# Side-chain changes in a nanobody against an Intrasporangiaceae N-acetyltransferase domain protein

The site posed a problem of mixed chemistry: a binder had to satisfy polar backbone groups along the target's strands while also fitting aromatic and aliphatic side chains on the neighbouring helices and loops. The target was an N-acetyltransferase domain-containing protein from Intrasporangiaceae, and the binder was a nanobody (VHH). All structures and effects came from computational prediction, and none was confirmed by experiment.

Target sequence: MPSESQPLVTPIGPDDREWVANILVQEWTSTAVARRGELVEAAGLPGYVARLGGRPVGLVLVDVRDREYEVVAISTTAQRRGIGRALMERCFAEARATACRRVWLVTTNNNIAAIAFYQHVGMDLQALHRHAVRMSRSLKPTIPLRGATGVAIDHELEFELLLPS

Starting nanobody: QVQLVESGGGLVQPGGSLRLSCAASGIEFSYAAAGWYRQAPGKQRELVARSSPNVSPFYADSVKGRFTISRDNDKSTVYLQMNSLKPEDTAVYYCNIRDTLSSNGYGDASWGQGTQVTVSS

Modelled complex:
């Protein structure tokens, strides 16, 4: 049954850390995320948890450097739309409140649902990094060669939301 | 479109065994991450085991040594062999299929409708 209530989005606390690490291992094969030629340890990053009725149903992890607000990882574990939007909207609000220049992220060319999702929440394609996954795979060899649609995983797409200064 | 059909649940005595199956269609299964989750009444849905390309399987601590996940790419099917079952294993078991995320990404996972496993005390 669809819930009429919005998911509750709160900052990640100490009691969330084991759950966060487990999701990263399950979905990213490790707690590290490779992108843009860097390997980022993500399990300890700040971010938000989304809850429905007290149950954790999504997470977002962020890394802020030089007023650049990166969404390092976002995942939902429930079969309900709107949870990812709630997480991203909280990130946009924090980035504005802390005077960041933009919110940005990287996804890969095989993640068609992600590409659509980021545009639906208001982000725009800033750059195509051709063959960038080759470096990411050298840092994180568990990155598979192909996605589930059979498409080679080879390119990184950088999306951004520019924020007024 | 992705379709998932689960089977193999049932009623079993403690110490017994069951083998769950999940047949997938509409996807390039050999490249997909396939997993089993479970949900007992009043509890969160939890990951039990996951088989992802190019990595060793993942198991929750509560099932290590008792459960084995395996896959048959030719049949597009993931299995969960459940041995030494305990009453605490009673739950609805759900199959889950998705891409393994290689960088930051977001996407819907495909889920089955679930199969009931009941371990009577």

Numbering runs sequentially along each chain. Target residues are always labelled as such, and all others belong to the binder. Each mutant was built on and compared with the incumbent, the best design up to that point.

## Mutant 1: Y31->I, F58->Y, D99->S, Y106->V

Y31 (CDR1) and D99 (CDR3) touched the target loop at R146–A148, F58 (CDR2) touched target Q26, and Y106 (CDR3) lay against target I74, T76, G84 and F117. Once these changes were made, predicted affinity was lower. No reliable pose emerged, although removing two contacting rings plausibly cost packing.

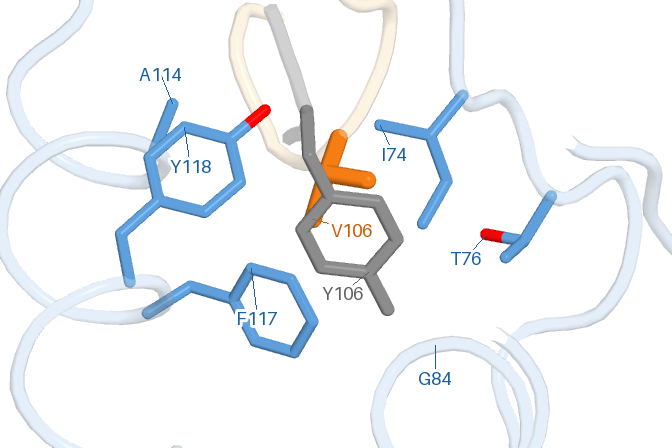
Y106->V near target I74, T76 and F117, with the old side chain gray, the new one orange and target residues blue. In every panel, a dashed line is a polar contact in that particular model; the description keeps to bonds found in a majority of the models.

## Mutant 2: R98->A, D99->E, L101->V, D108->Y

Within CDR3, R98 formed a salt bridge with target E27, D99 bonded to the target A148 backbone, L101 packed against target E27 and W28, and D108 had no stable contact. As a result of these changes, computed affinity decreased. The complex was too uncertain to implicate any one residue.

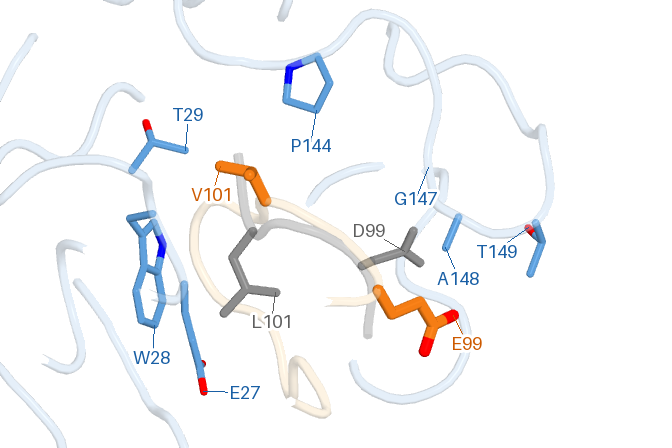
L101->V and D99->E near target E27, W28 and A148.

## Mutant 3: S52->G, P53->I, D99->W, L101->V

In CDR2, S52 grazed target Q26 and P53 had no regular partner; D99 met target A148, and L101 target E27 and W28. Of the two designs, the incumbent was the better predicted binder. The mutant could not be placed confidently; shortening L101 was a possible liability shared with mutant 2.

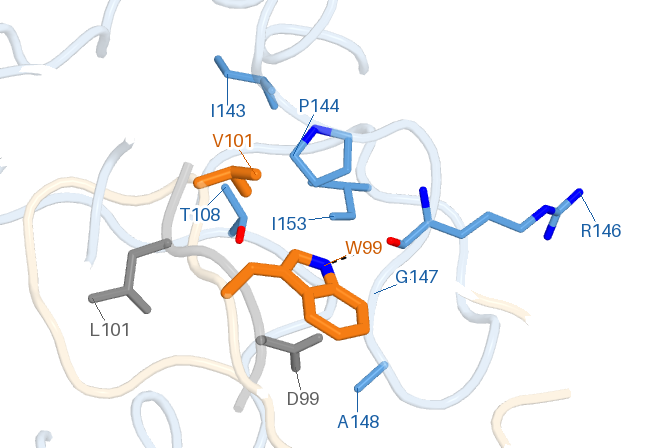
L101->V and D99->W, with target I143, P144 and A148.

## Mutant 4: I27->V, F58->L, R98->H, S102->L

I27 (CDR1) touched target A148, F58 target Q26 and R98 target E27, while S102 (CDR3) hydrogen-bonded to target T108 beside target I143. With these changes in the sequence, modelled affinity was lower. Without a dependable pose, the cause remained open.

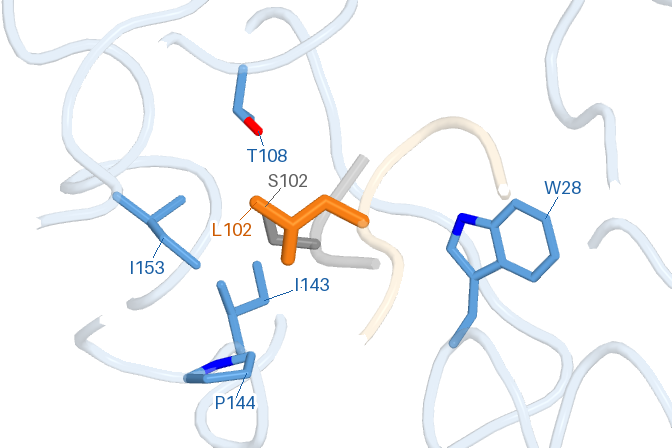
S102->L near target W28, T108 and I143.

## Mutant 5: R98->V, N104->I

R98 paired with target E27, and N104 (CDR3) made hydrogen bonds with target V71, I74, V106, T107 and Y118. Following these changes, predicted affinity fell sharply. No credible complex was obtained, but isoleucine cannot reproduce an amide's hydrogen bonds, which may have mattered.

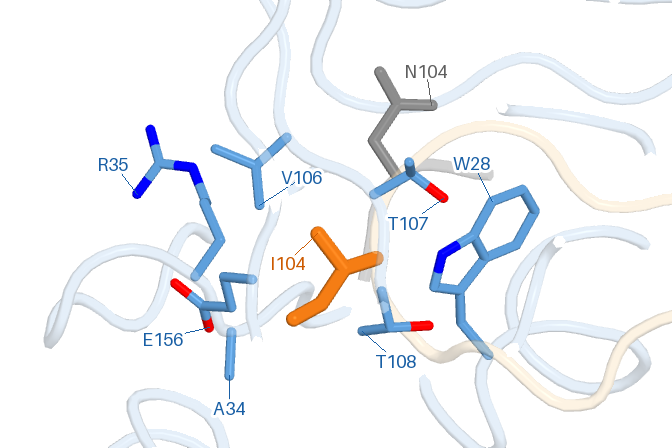
N104->I, with target W28, V106 and T107.

## Mutant 6: D99->E, S102->I

D99 bonded to the target A148 backbone, and S102 to target T108. Of the two designs, the mutant was by far the better predicted binder and became the incumbent. E99 kept its bond and also reached target G147. I102 packed against target T108, I143 and I153, and its backbone bonded to target W28. Covering this largely nonpolar patch probably outweighed the lost hydroxyl, although the two changes were not separated.

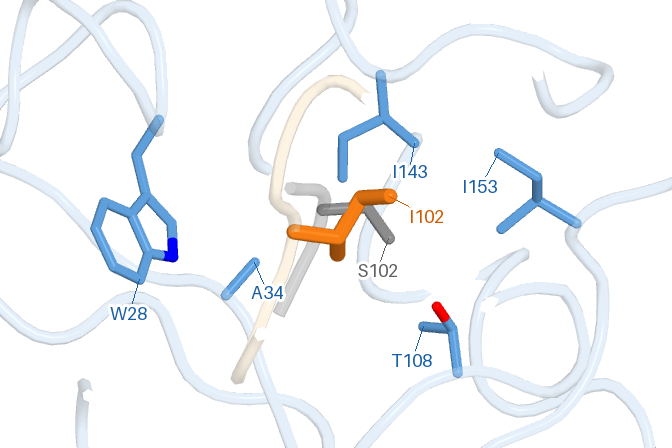
S102->I among target W28, T108, I143 and I153.

## Mutant 7: I102->F, S103->G

I102 covered target T108, I143 and I153, while neighbouring S103 bonded to target W28 and V106. Once both were replaced, expected affinity was much lower. F102 shifted to target T142, I143 and P144, and G103 retained only the bond to target W28. The ring apparently fitted the patch poorly, and glycine may have loosened the loop.

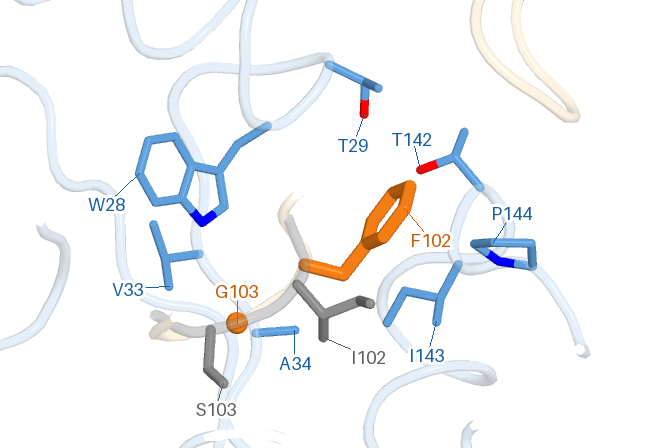
I102->F and S103->G near target W28, I143 and P144.

## Mutant 8: R50->L, R98->E, S103->G, G107->P

R50 (CDR2) bonded to the target Q26 backbone, R98 to target E27, and S103 to target W28 and V106; G107 (CDR3) had no lasting contact. These changes decreased computed affinity greatly. The pose was unresolved, but removing two arginines and adding an acid near target E27 was plausibly unfavorable.

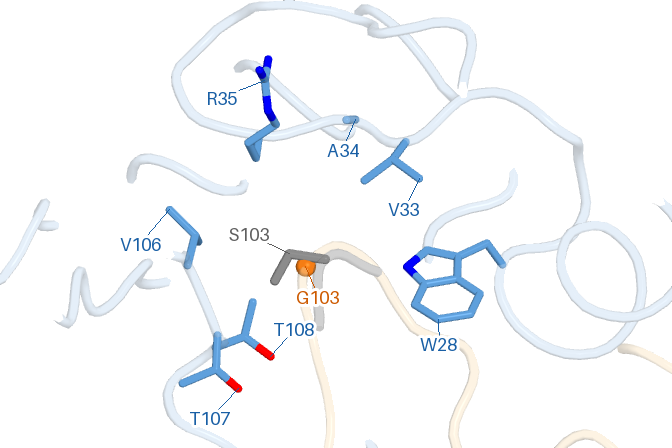
S103->G near target W28, A34 and V106.

## Mutant 9: S52->P, T100->M, S103->N, Y106->F

S52 and T100 (CDR3) only brushed the target around Q26–T29, S103 bonded to target W28 and V106, and Y106 rested on target A113 and A114. Between incumbent and mutant, the better predicted binder was the mutant, and all four changes were retained. P52 packed against target T29, and M100 spanned target T29 and P144. N103 bonded to the target A34 backbone, and F106 contacted target I74, A114 and F117. Added nonpolar packing and the amide's longer reach were both plausible contributors.

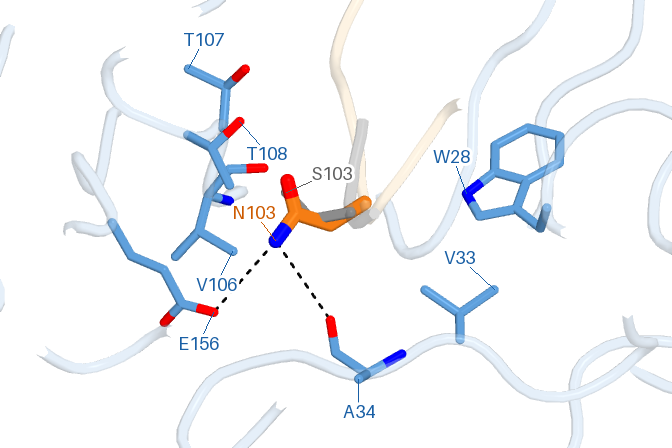
S103->N near target W28, A34, V106 and T107.

## Mutant 10: Y31->E, E99->Y, N104->W, D108->F

Y31 touched target R146, E99 held target G147 and A148, N104 bonded extensively to the target strands, and D108 skimmed target A113. With these changes present, predicted affinity was far lower. No trustworthy pose was found; tryptophan was probably too bulky for the asparagine's position.

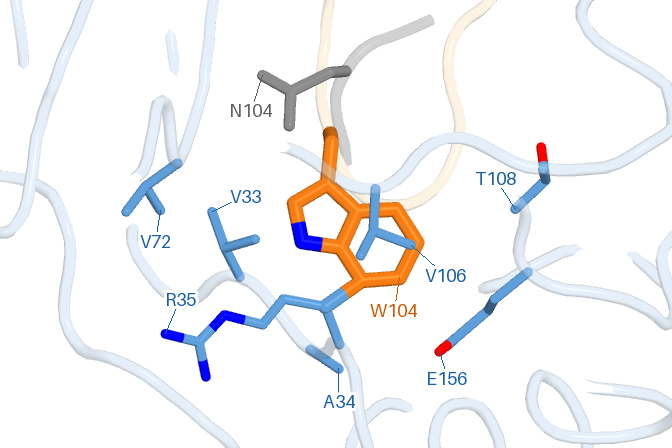
N104->W, with target R35, V72 and V106.

## Mutant 11: S30->R, S56->P, F58->W, R98->S

S30 (CDR1) and S56 (CDR2) had no consistent contacts, F58 lay on target Q26, and R98 paired with target E27. As a result of these changes, modelled affinity increased, and the mutant became the incumbent. W58 stayed on target Q26, whereas R30, P56 and S98 made no stable contacts. R50 now paired with target E27, perhaps making R98 dispensable. The larger ring or a stiffer CDR2 may have helped, but the contacts did not clearly explain the gain.

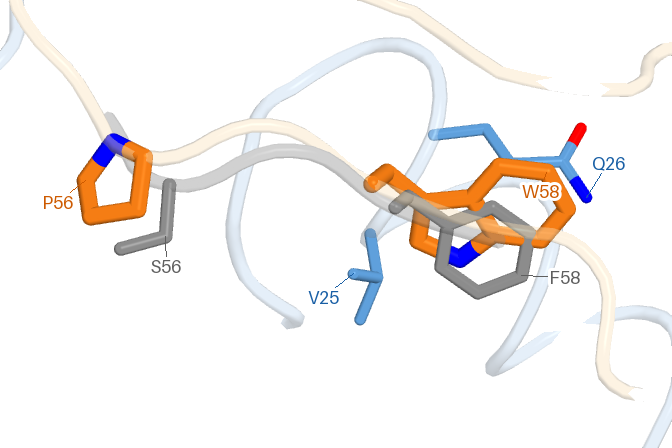
F58->W and S56->P, with target V25 and Q26.

## Mutant 12: E99->L, M100->R

E99 bonded to the target A148 backbone, and M100 packed between target T29 and P144. Of the two designs, the incumbent was predicted to bind much better. The mutant's placement was uncertain; it lacked the side-chain acceptor at 99 and put a charge into a packing position at 100, either of which could have hurt.

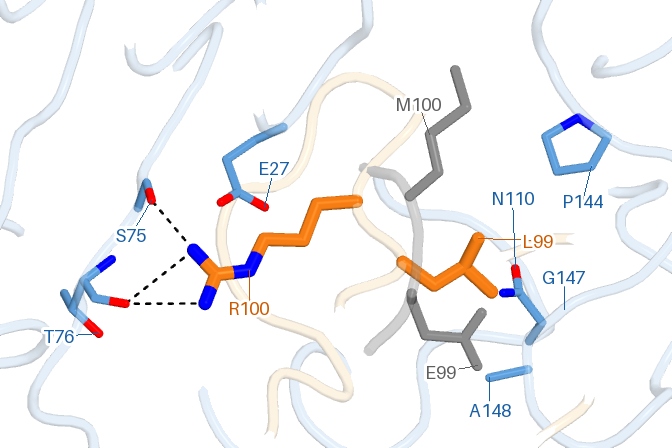
M100->R and E99->L, with target E27, P144 and A148.

## Mutant 13: E28->W, L101->F, N104->F, G105->Q

E28 (CDR1) made a backbone bond with target A148, L101 lay on target E27 and W28, N104 bonded to the target strands, and G105 (CDR3) lightly touched target I74, T107, N111 and A114. Once these were changed, computed affinity was lower. W28 kept the backbone bond, F101 moved to target N110 and N111, and Q105 bonded to the target I74 and T76 backbone. F104 packed against target I74, A113, A114 and Y118 without hydrogen bonds, suggesting that new packing did not repay the lost polar network.

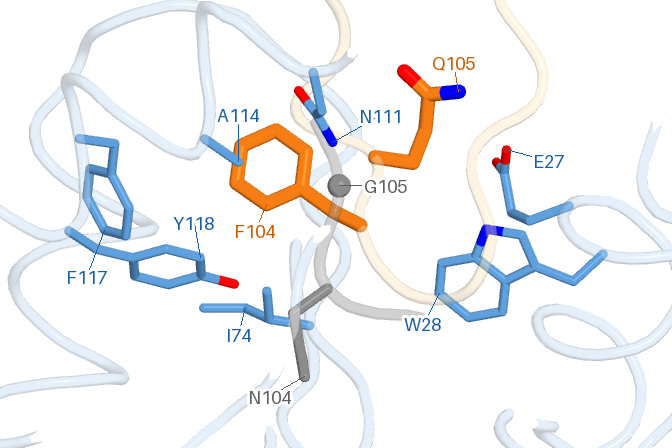
N104->F and G105->Q near target E27, I74 and Y118.

## Mutant 14: L101->I, G105->D, G107->T, A109->V

L101 shared a backbone bond with target E27; G105 and G107 grazed target N111, and A109 (CDR3) target Q79. These changes lowered predicted affinity steeply. D105 bonded to target T107 and N111, while T107 and V109 remained peripheral. I101 lost the backbone bond and N104 lost bonds to target A73 and V106, so the added or branched side chains probably distorted the loop.

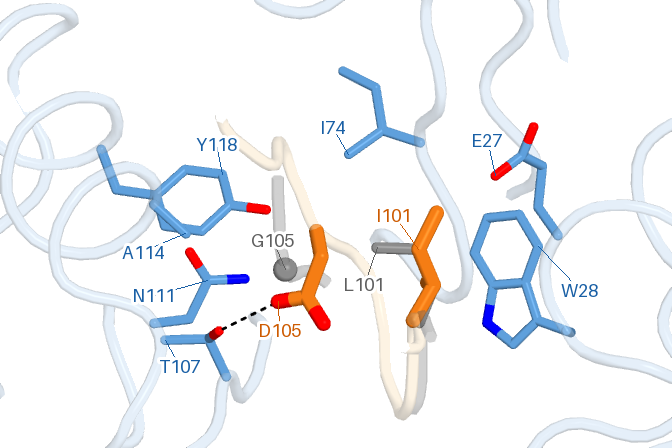
G105->D and L101->I near target E27, W28, T107 and N111.

## Mutant 15: N104->Q, G105->R

N104 bonded to the backbone of target V71, A73 and V106, and G105 sat loosely by target I74. Of the pair, the incumbent was much the stronger predicted binder. R105 gained a salt bridge with target E27, but Q104 no longer bonded to target V71 or A73, and L101 lost its backbone bond to target E27. Either the longer amide or the bulk at 105 may have displaced the loop.

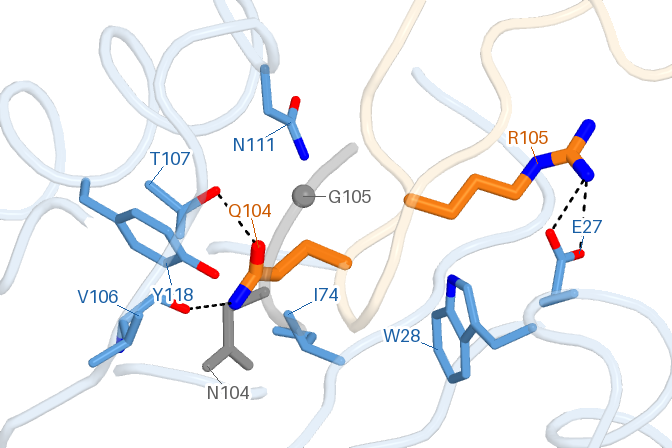
N104->Q and G105->R near target E27, I74 and V106.

## Mutant 16: E28->Y, P52->A, G105->S, F106->M

E28 met target A148 and G150, P52 touched target T29, G105 lay near target I74, and F106 packed against target I74 and F117. After these changes, expected affinity was far lower. Y28 and M106 kept similar partners, but A52 lost contact. S105 bonded to target E27 and W28 while L101 lost its backbone bond to target E27, hinting that even a small side chain at 105 rearranged the loop.

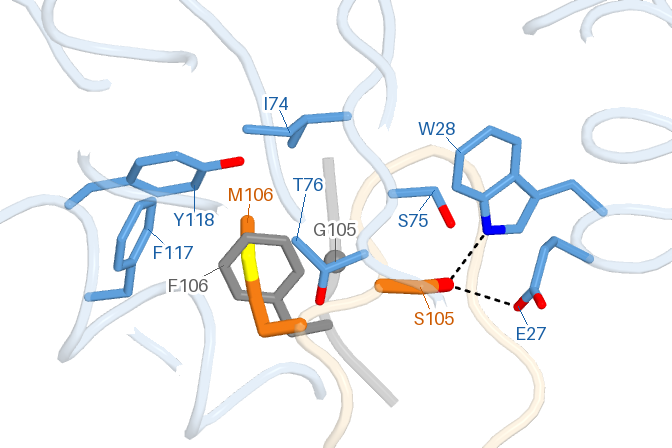
F106->M and G105->S near target E27, I74 and F117.

## Mutant 17: R50->D, L101->I, I102->T, N104->D

R50 and L101 engaged target E27, I102 covered target I143 and I153, and N104 bonded to the target strands. As a result of these changes, computed affinity dropped substantially. No convincing pose remained. D50 could have repelled target E27, and D104, unlike asparagine, could not donate side-chain bonds to backbone carbonyls.

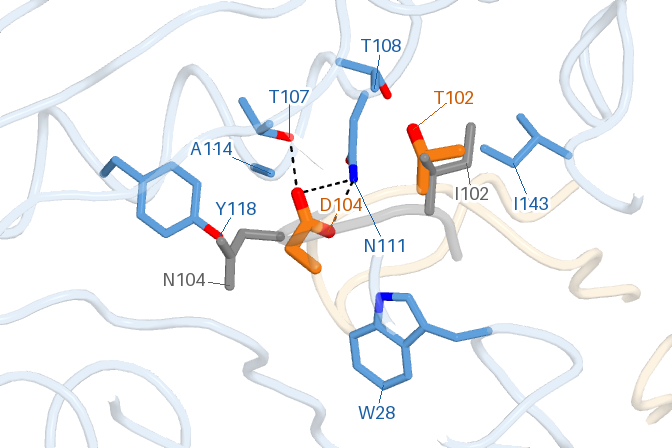
N104->D and I102->T, with target T107, Y118 and I143.

## Mutant 18: M100->S, I102->F, N103->G, F106->Y

M100 touched target T29 and P144, I102 target T108, I143 and I153, N103 target A34 and V106, and F106 target I74 and F117. Of the two designs, the incumbent was the far better predicted binder. Y106 added contact with target Y118, but S100 and G103 gave up their side-chain contacts and F102 left target T108. Those losses probably dominated.

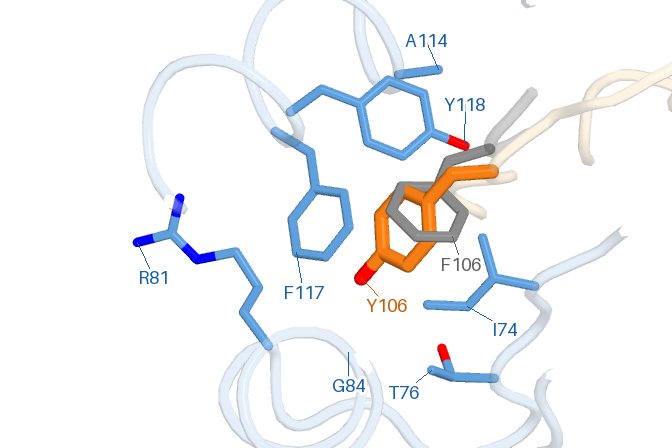
F106->Y near target I74, F117 and Y118.

## The final design and what the target favored

Mutant 11 was the best design overall, with a confidently modelled interface and far better predicted binding than the start. It carried S30->R, S52->P, S56->P, F58->W, R98->S, D99->E, T100->M, S102->I, S103->N and Y106->F.

Final nanobody: QVQLVESGGGLVQPGGSLRLSCAASGIEFRYAAAGWYRQAPGKQRELVARSPPNVPPWYADSVKGRFTISRDNDKSTVYLQMNSLKPEDTAVYYCNISEMLINNGFGDASWGQGTQVTVSS

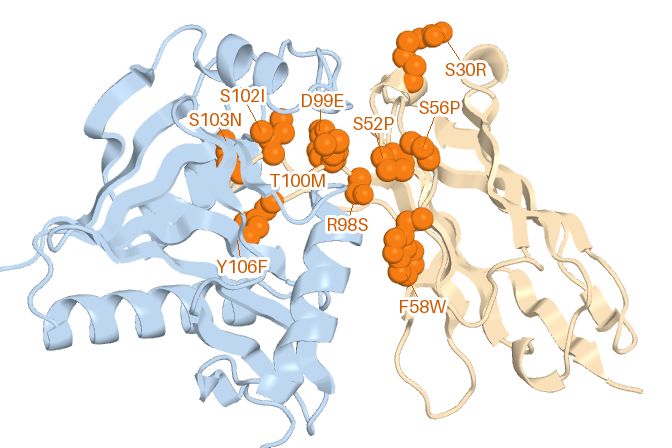
The final complex, with the target pale blue, the binder pale orange and side chains that differ from the start as orange spheres.

Because changes always came in groups, preferences at single positions remain inferences. The predictions favored a CDR3 with a polar core: N104 bonding to the target strands, N103 reaching the target A34 backbone, and glycine at 105. Around it they favored nonpolar packing, from M100 on target T29 and P144, L101 on target W28, I102 on target I143 and I153, and F106 on target I74 and F117. At the edges, they favored an acid at 99 for the target A148 backbone, R50 opposite target E27, P52 on target T29 and an aromatic residue at 58 on target Q26; arginine at 98 was not required.

Every mutant that replaced L101, N104, G105 or R50, or that combined phenylalanine at 102 with glycine at 103, was predicted to bind less well. The predictions thus argued against gaining new contacts at the expense of the loop's existing hydrogen bonds to the target backbone.